# Editing a minibinder against a DUF3024 domain-containing protein

The target is a DUF3024 domain-containing protein from Sphingobacterium siyangense, possibly one domain of it.

Target sequence: MDKKELLSMIEIQLKSFIDSKRPKDAEVCKKLDFDYWRDGKTALMFEIRPQWNDPTNILELPFAKLRFVKAAKIWKLYWMRGSGK

Starting binder: SREEFEDFFDENGLSPEAFAEIIDEAEDAVDELSDSELSRIPRSAMNRIIASFVSELIRIMQASPSLSRSERERLYRRARRNFLRAIRRELAQ

Backbone model:
Amino acid sequence: MDKKELLSMIEIQLKSFIDSKRPKDAEVCKKLDFDYWRDGKTALMFEIRPQWNDPTNILELPFAKLRFVKAAKIWKLYWMRGSGK
Amino acid sequence: SREEFEDFFDENGLSPEAFAEIIDEAEDAVDELSDSELSRIPRSAMNRIIASFVSELIRIMQASPSLSRSERERLYRRARRNFLRAIRRELAQ
């Protein structure tokens, strides 16, 4: 095992904990299909859903960005906006 | 929807910021190790050490809304110390 694999295993278990909190009702769970992706000090959260007019096309729609604010040493969340608000 | 994801996190006492923070802290802890050290640890021992470390990080994440930054940093230092100590103990065997 190397460091990259070790970090991946840790991330998988952390995601599994989040997944364990999803509703068990299949209809409710469909509304909470999301995933997380990180690159260094930036992360994205995105919704996963089939395109309504082509269900074979799976969309990954970002809804939040997380950035590490170095001066304050905190992660800050920014909700993604389609209208520029 | 955004509101559904917000509600999911709030209802479970979770925060996306705290989740990103614990992953970043995990990366810092892993970066203190070498690939050579990790190659010598049995997979079963490594799995137990990972589970313990993850459990500590989750507890910090769940407590984060009630903690100051300095309180979180202290808990991260303790979690990292416990993790590295467990690894170093396996290497000494």
């Amino acid at each position: 095992m190397d460091k990259k694999e070790l970090l991946s295993m840790i991330e998988i278990q952390l995601k599994s904990f989040i997944d364990s909190k999803r509703p068990k009702d299949a209809e409710v769970c469909k509304k909470l299909d999301f995933d997380y992706w990180r690159d260094g000090k930036t992360a994205l959260m995105f919704e996963i859903r089939p395109q309504w007019n082509d269900p074979t096309n799976i969309l990954e729609l970002p809804f939040a960005k997380l950035r590490f604010v170095k001066a304050a040493k905190i992660w800050k969340l920014y909700w993604m906006r389609g209208s520029g608000k | 929807s955004r509101e559904e994801f917000e509600d999911f996190f709030d209802e479970n006492g979770l925060s996306p910021e705290a989740f990103a923070e614990i992953i970043d802290e995990a990366e810092d802890a892993v970066d203190e190790l070498s690939d050579s050290e990790l190659s010598r640890i049995p997979r079963s021992a490594m799995n137990r050490i990972i589970a313990s470390f993850v459990s500590e990080l989750i507890r910090i994440m769940q407590a984060s809304p009630s903690l100051s930054r300095s309180e979180r940093e202290r808990l991260y230092r303790r979690a990292r110390r416990n993790f590295l100590r467990a690894i170093r103990r396996e290497l000494a065997q």

All structures and binding effects described here are computed predictions; none has been measured.

## Round 1: V30P+A51S

Q: What do V30P in binder helix 2 and A51S in helix 4 do together?

A: Predicted affinity decreases, so the starting design remains the current lead. Binder V30 rests against target K3 and L6, whereas proline meets L6 and L7. Binder S51 gains a hydrogen bond to target Q13. Proline may disturb the helix, but the two edits are not separated.

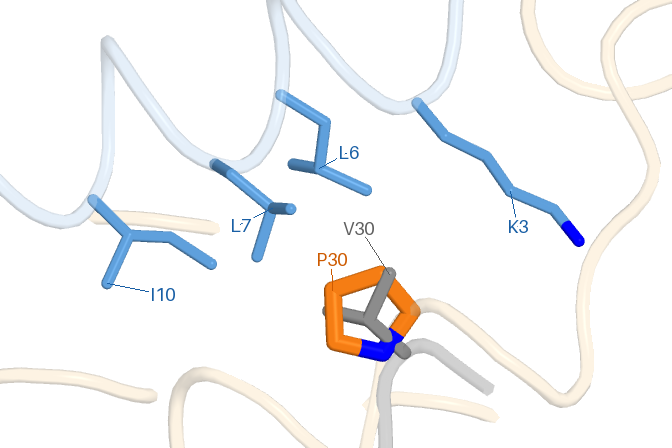
V30P near target K3, L6 and L7, with the old side chain gray, the new one orange and target residues blue. Here and below, any dashes link polar atoms that lie close in one sampled model; only those that persist from model to model count as bonds in the text.

## Round 2: V54W

Q: How does a larger hydrophobic residue fare in helix 4?

A: V54W is predicted to weaken binding and is dropped. Tryptophan touches target I10, Q13 and L14, just as valine does, while binder F8 and L14 lose contact with target I18. The extra bulk may shift the binder.

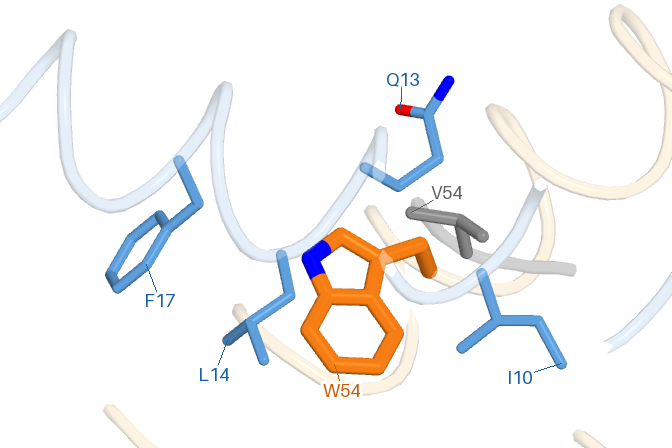
V54W beside target I10, Q13, L14 and F17.

## Round 3: E21P

Q: What happens when proline replaces glutamate in helix 2?

A: Computed binding goes down sharply, and E21P is discarded. Binder E21 lies against target W75, but the edited binder cannot be placed reliably. Proline lacks the backbone hydrogen needed for helical hydrogen bonding, so a disrupted helix is a plausible cause.

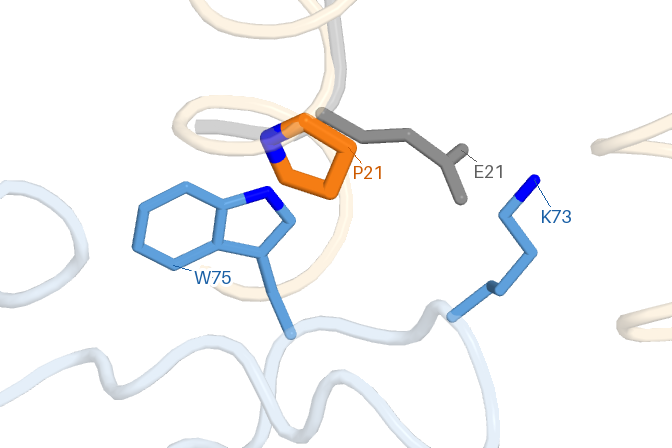
E21P with target K73 and W75.

## Round 4: R43E

Q: Does reversing a charge in helix 4 matter?

A: R43E leaves predicted affinity about the same and is not kept. Arginine touches target M1 and forms a salt bridge with target E5, while glutamate finds no lasting partner. Those contacts appear dispensable.

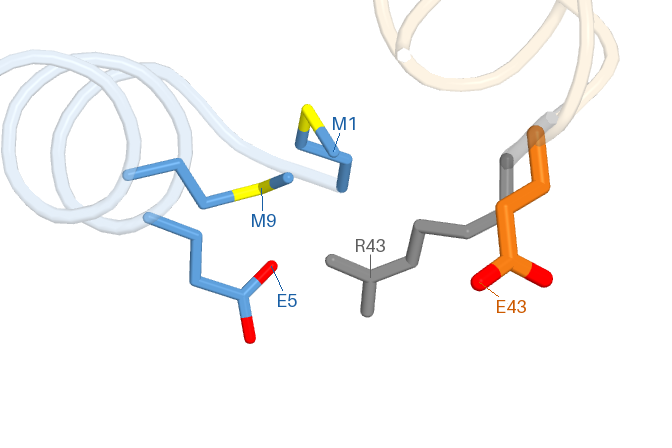
R43E near target M1, E5 and M9.

## Round 5: F5S

Q: What follows from exchanging a helix 1 ring for serine?

A: Predicted binding is essentially unchanged with F5S, and the current lead stands. Binder F5 contacts target L32, D33, F34, E47 and F63. Serine still reaches F63 and hydrogen-bonds to E47, which may offset the lost surface.

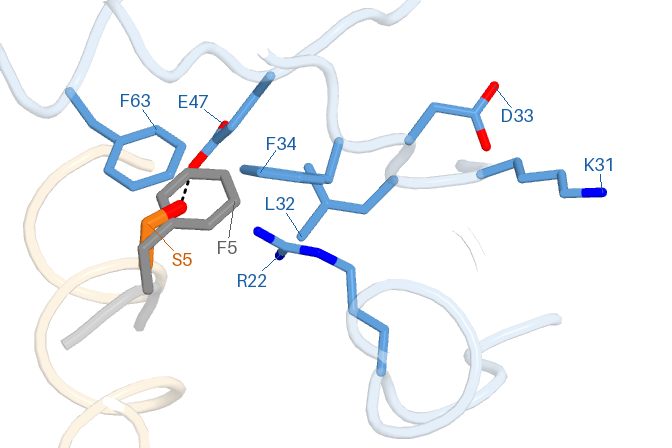
F5S among target L32, F34, E47 and F63.

## Round 6: F5Y

Q: What about tyrosine at the same position?

A: Computed binding holds level, so F5Y is not adopted. The ring stays against target F34, E47 and F63 and adds a hydrogen bond to the backbone of target D33. The position seems tolerant of both size and polarity.

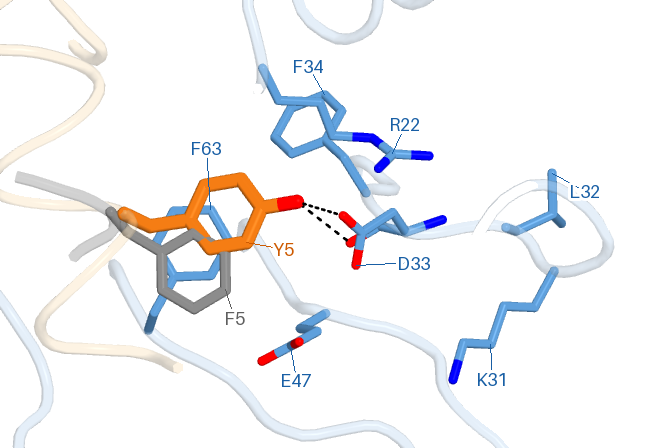
F5Y among target D33, F34, E47 and F63.

## Round 7: D24W

Q: How does the design respond to tryptophan in place of a helix 2 aspartate?

A: With D24W it is less likely to bind, by the model, and aspartate stays. Tryptophan still contacts target K41 and W75 and adds F68, but loses the salt bridge to K41. A smaller, acidic side chain may suit this partly charged patch better.

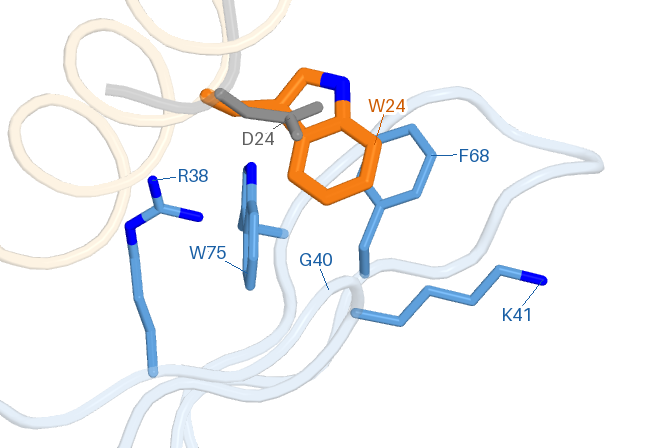
D24W beside target K41, F68 and W75.

## Round 8: R2Y

Q: What does replacing arginine with tyrosine do at the start of helix 1?

A: Predicted affinity increases greatly, and R2Y enters the current lead. Arginine touches target W79 but sits near the similarly positive target R81. Tyrosine lies against target F63, W79 and R81 and hydrogen-bonds to R81. Relief of repulsion and added aromatic contact probably both contribute.

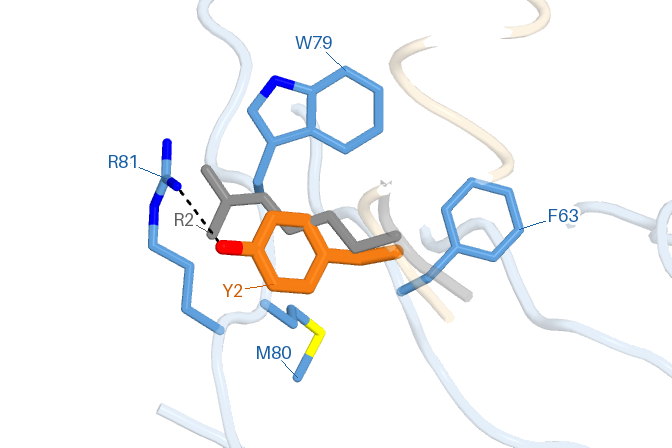
R2Y with target F63, W79, M80 and R81.

## Round 9: A20F+R43L

Q: What comes of combining A20F in helix 2 with R43L in helix 4?

A: The pair is predicted to strengthen binding, and both join R2Y in the current lead. Binder A20 reaches only target L66 and W75; phenylalanine also reaches Y36, R38, A43 and M45, apparently filling a largely hydrophobic hollow on the target's strands. Binder L43 gives up the salt bridge to target E5 and only grazes M1. Meanwhile, binder D24 trades its salt bridge with target K41 for a hydrogen bond to W75. A20F looks the likelier contributor, though neither edit is tested alone.

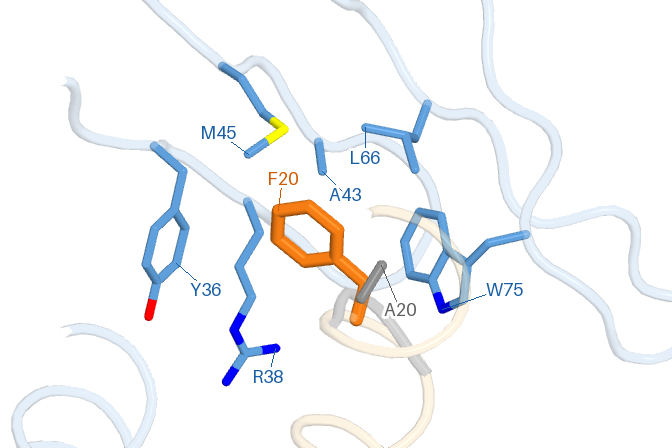
A20F among target Y36, R38, A43, M45, L66 and W75.

## Round 10: D35N

Q: Does removing a negative charge from helix 3 make a difference?

A: Predicted binding stays about the same, and D35N is left out. Both side chains touch target D2 and hydrogen-bond to the backbone of target K3, a role that seems not to require charge.

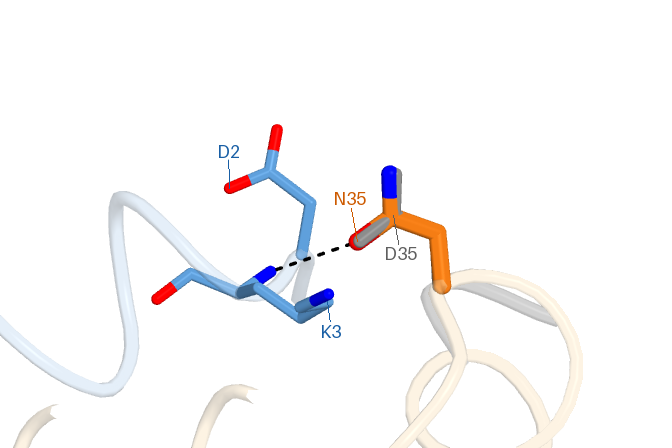
D35N next to target D2 and K3.

## Round 11: A26Y

Q: What happens when a helix 2 alanine grows into tyrosine?

A: Predicted binding is much weaker, so A26Y is rejected. Alanine only brushes target L7 and I10. Tyrosine contacts target L6, L7 and I10 and hydrogen-bonds to the L6 backbone, but binder F19 and I23 lose target K15 and E11, respectively. The ring may wedge the facing helices out of alignment.

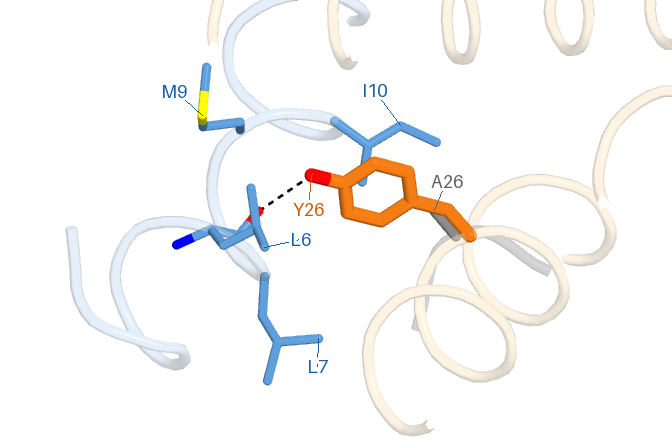
A26Y beside target L6, L7 and I10.

## Round 12: E4R+V30T

Q: How do E4R in helix 1 and V30T in helix 2 fare together?

A: Computed binding goes down, and neither is kept. Binder position 4 shifts from skimming target K31 and L32 to skimming R81. Threonine retains target L6 but loses K3, and binder Y2 and E6 both lose target W79. Repulsion near R81 or polarity beside L6 could be responsible.

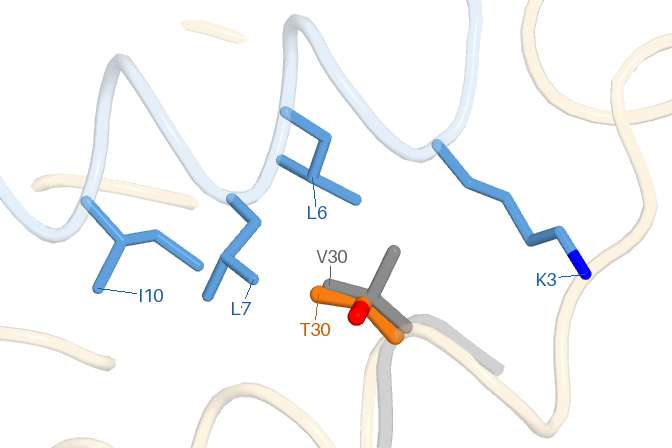
V30T near target K3, L6 and L7.

## Round 13: D35Q+A51S

Q: What is the effect of D35Q in helix 3 with A51S in helix 4?

A: Predicted affinity hardly moves, and the current lead is retained. Glutamine keeps contact with target D2 but loses the hydrogen bond to the K3 backbone. Serine, like alanine, scarcely reaches target Q13. This hints that proline causes the loss in round 1.

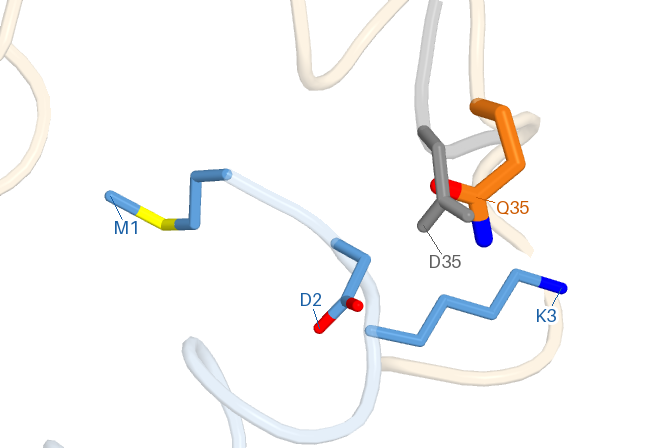
D35Q with target M1, D2 and K3.

## Round 14: F20Y

Q: What does adding a hydroxyl to binder F20 in helix 2 do?

A: F20Y is predicted to weaken binding greatly, so phenylalanine stays. Tyrosine keeps the same neighbors and adds hydrogen bonds to the backbone of target W37 and L44. Elsewhere, binder Y2 loses target W79 and binder F9 loses target I18. The local contacts do not explain the drop; burying the hydroxyl may cost more, through crowding or lost hydration, than its bonds repay.

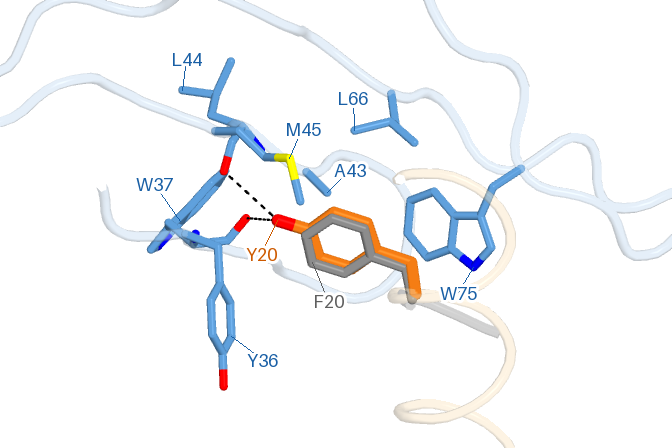
F20Y among target Y36, W37, L44, M45 and W75.

## Round 15: F9L+E17N

Q: What results from F9L in helix 1 together with E17N in helix 2?

A: The design is far less likely to bind, by the model, and both edits are dropped. Binder F9 nestles against target I18, F34 and M45, while leucine holds none of them consistently. Binder E17 lies along target W75 and L77; asparagine instead hydrogen-bonds to the W75 backbone. Losing the ring is a plausible cause, but E17N may share the blame.

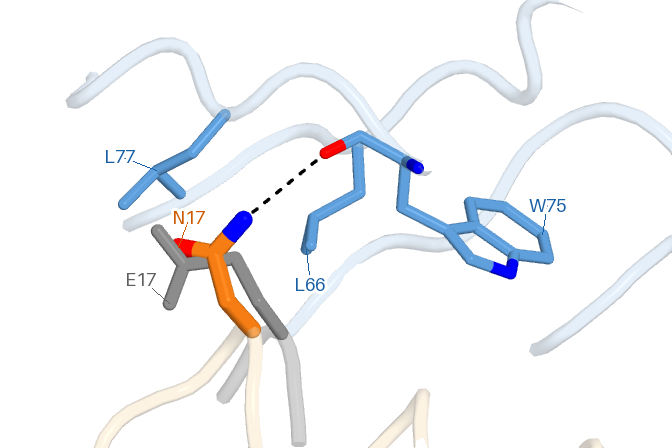
E17N near target L66, W75 and L77.

## Round 16: D24E+L33F

Q: What do D24E in helix 2 and L33F in the following loop change?

A: Computed binding is about level, and the pair is not carried forward. Glutamate preserves the hydrogen bond to target W75 and reaches F68. Binder L33 makes a backbone hydrogen bond to target K3, which phenylalanine merely grazes. The effects may be small or may cancel.

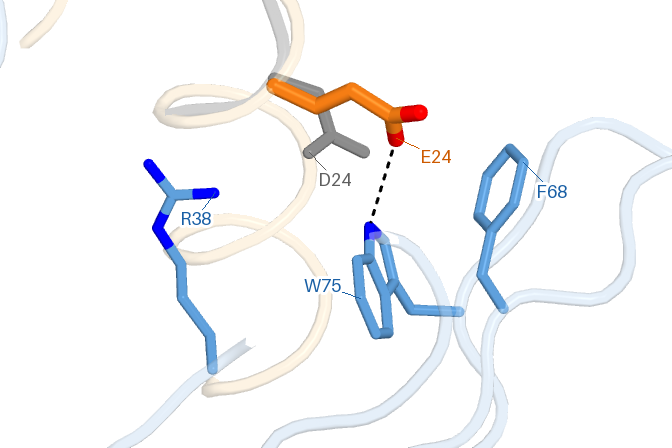
D24E beside target R38, F68 and W75.

## The final design: R2Y+A20F+R43L

The best design overall carries R2Y+A20F+R43L. Its predicted binding is much stronger than the starting design's, and its interface is modelled with confidence.

Final binder: SYEEFEDFFDENGLSPEAFFEIIDEAEDAVDELSDSELSRIPLSAMNRIIASFVSELIRIMQASPSLSRSERERLYRRARRNFLRAIRRELAQ

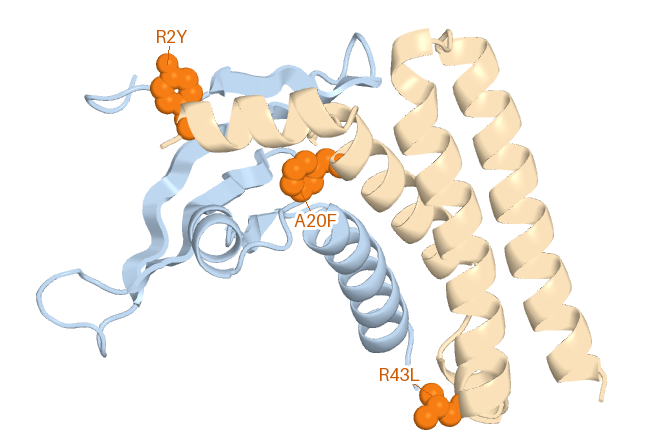
The final complex, with the target pale blue, the binder pale orange and the side chains changed by R2Y+A20F+R43L as orange spheres.

## What this target wants from a binder

The predictions favor aromatic side chains at particular binder sites. The clearest is position 2, where an uncharged tyrosine meets target F63, W79, M80 and R81 and hydrogen-bonds to R81. At position 20, they favor phenylalanine, without a hydroxyl, among target Y36, M45, L66 and W75. Binder F9 and E17 look worth preserving, although they are tested only together.

Along the target helix bearing L6, I10 and L14, the predictions favor compact nonpolar binder residues: A26, V54 and, less certainly, V30. An acidic residue that can hydrogen-bond to target W75 appears to suit binder position 24, while positions 5, 35 and 43 seem tolerant of the substitutions tried.

They argue against proline in binder helix 2 and bulky rings at positions 24, 26 and 54. Extra contacts or hydrogen bonds alone do not ensure stronger predicted binding; the side chain apparently must also fit the space the target offers.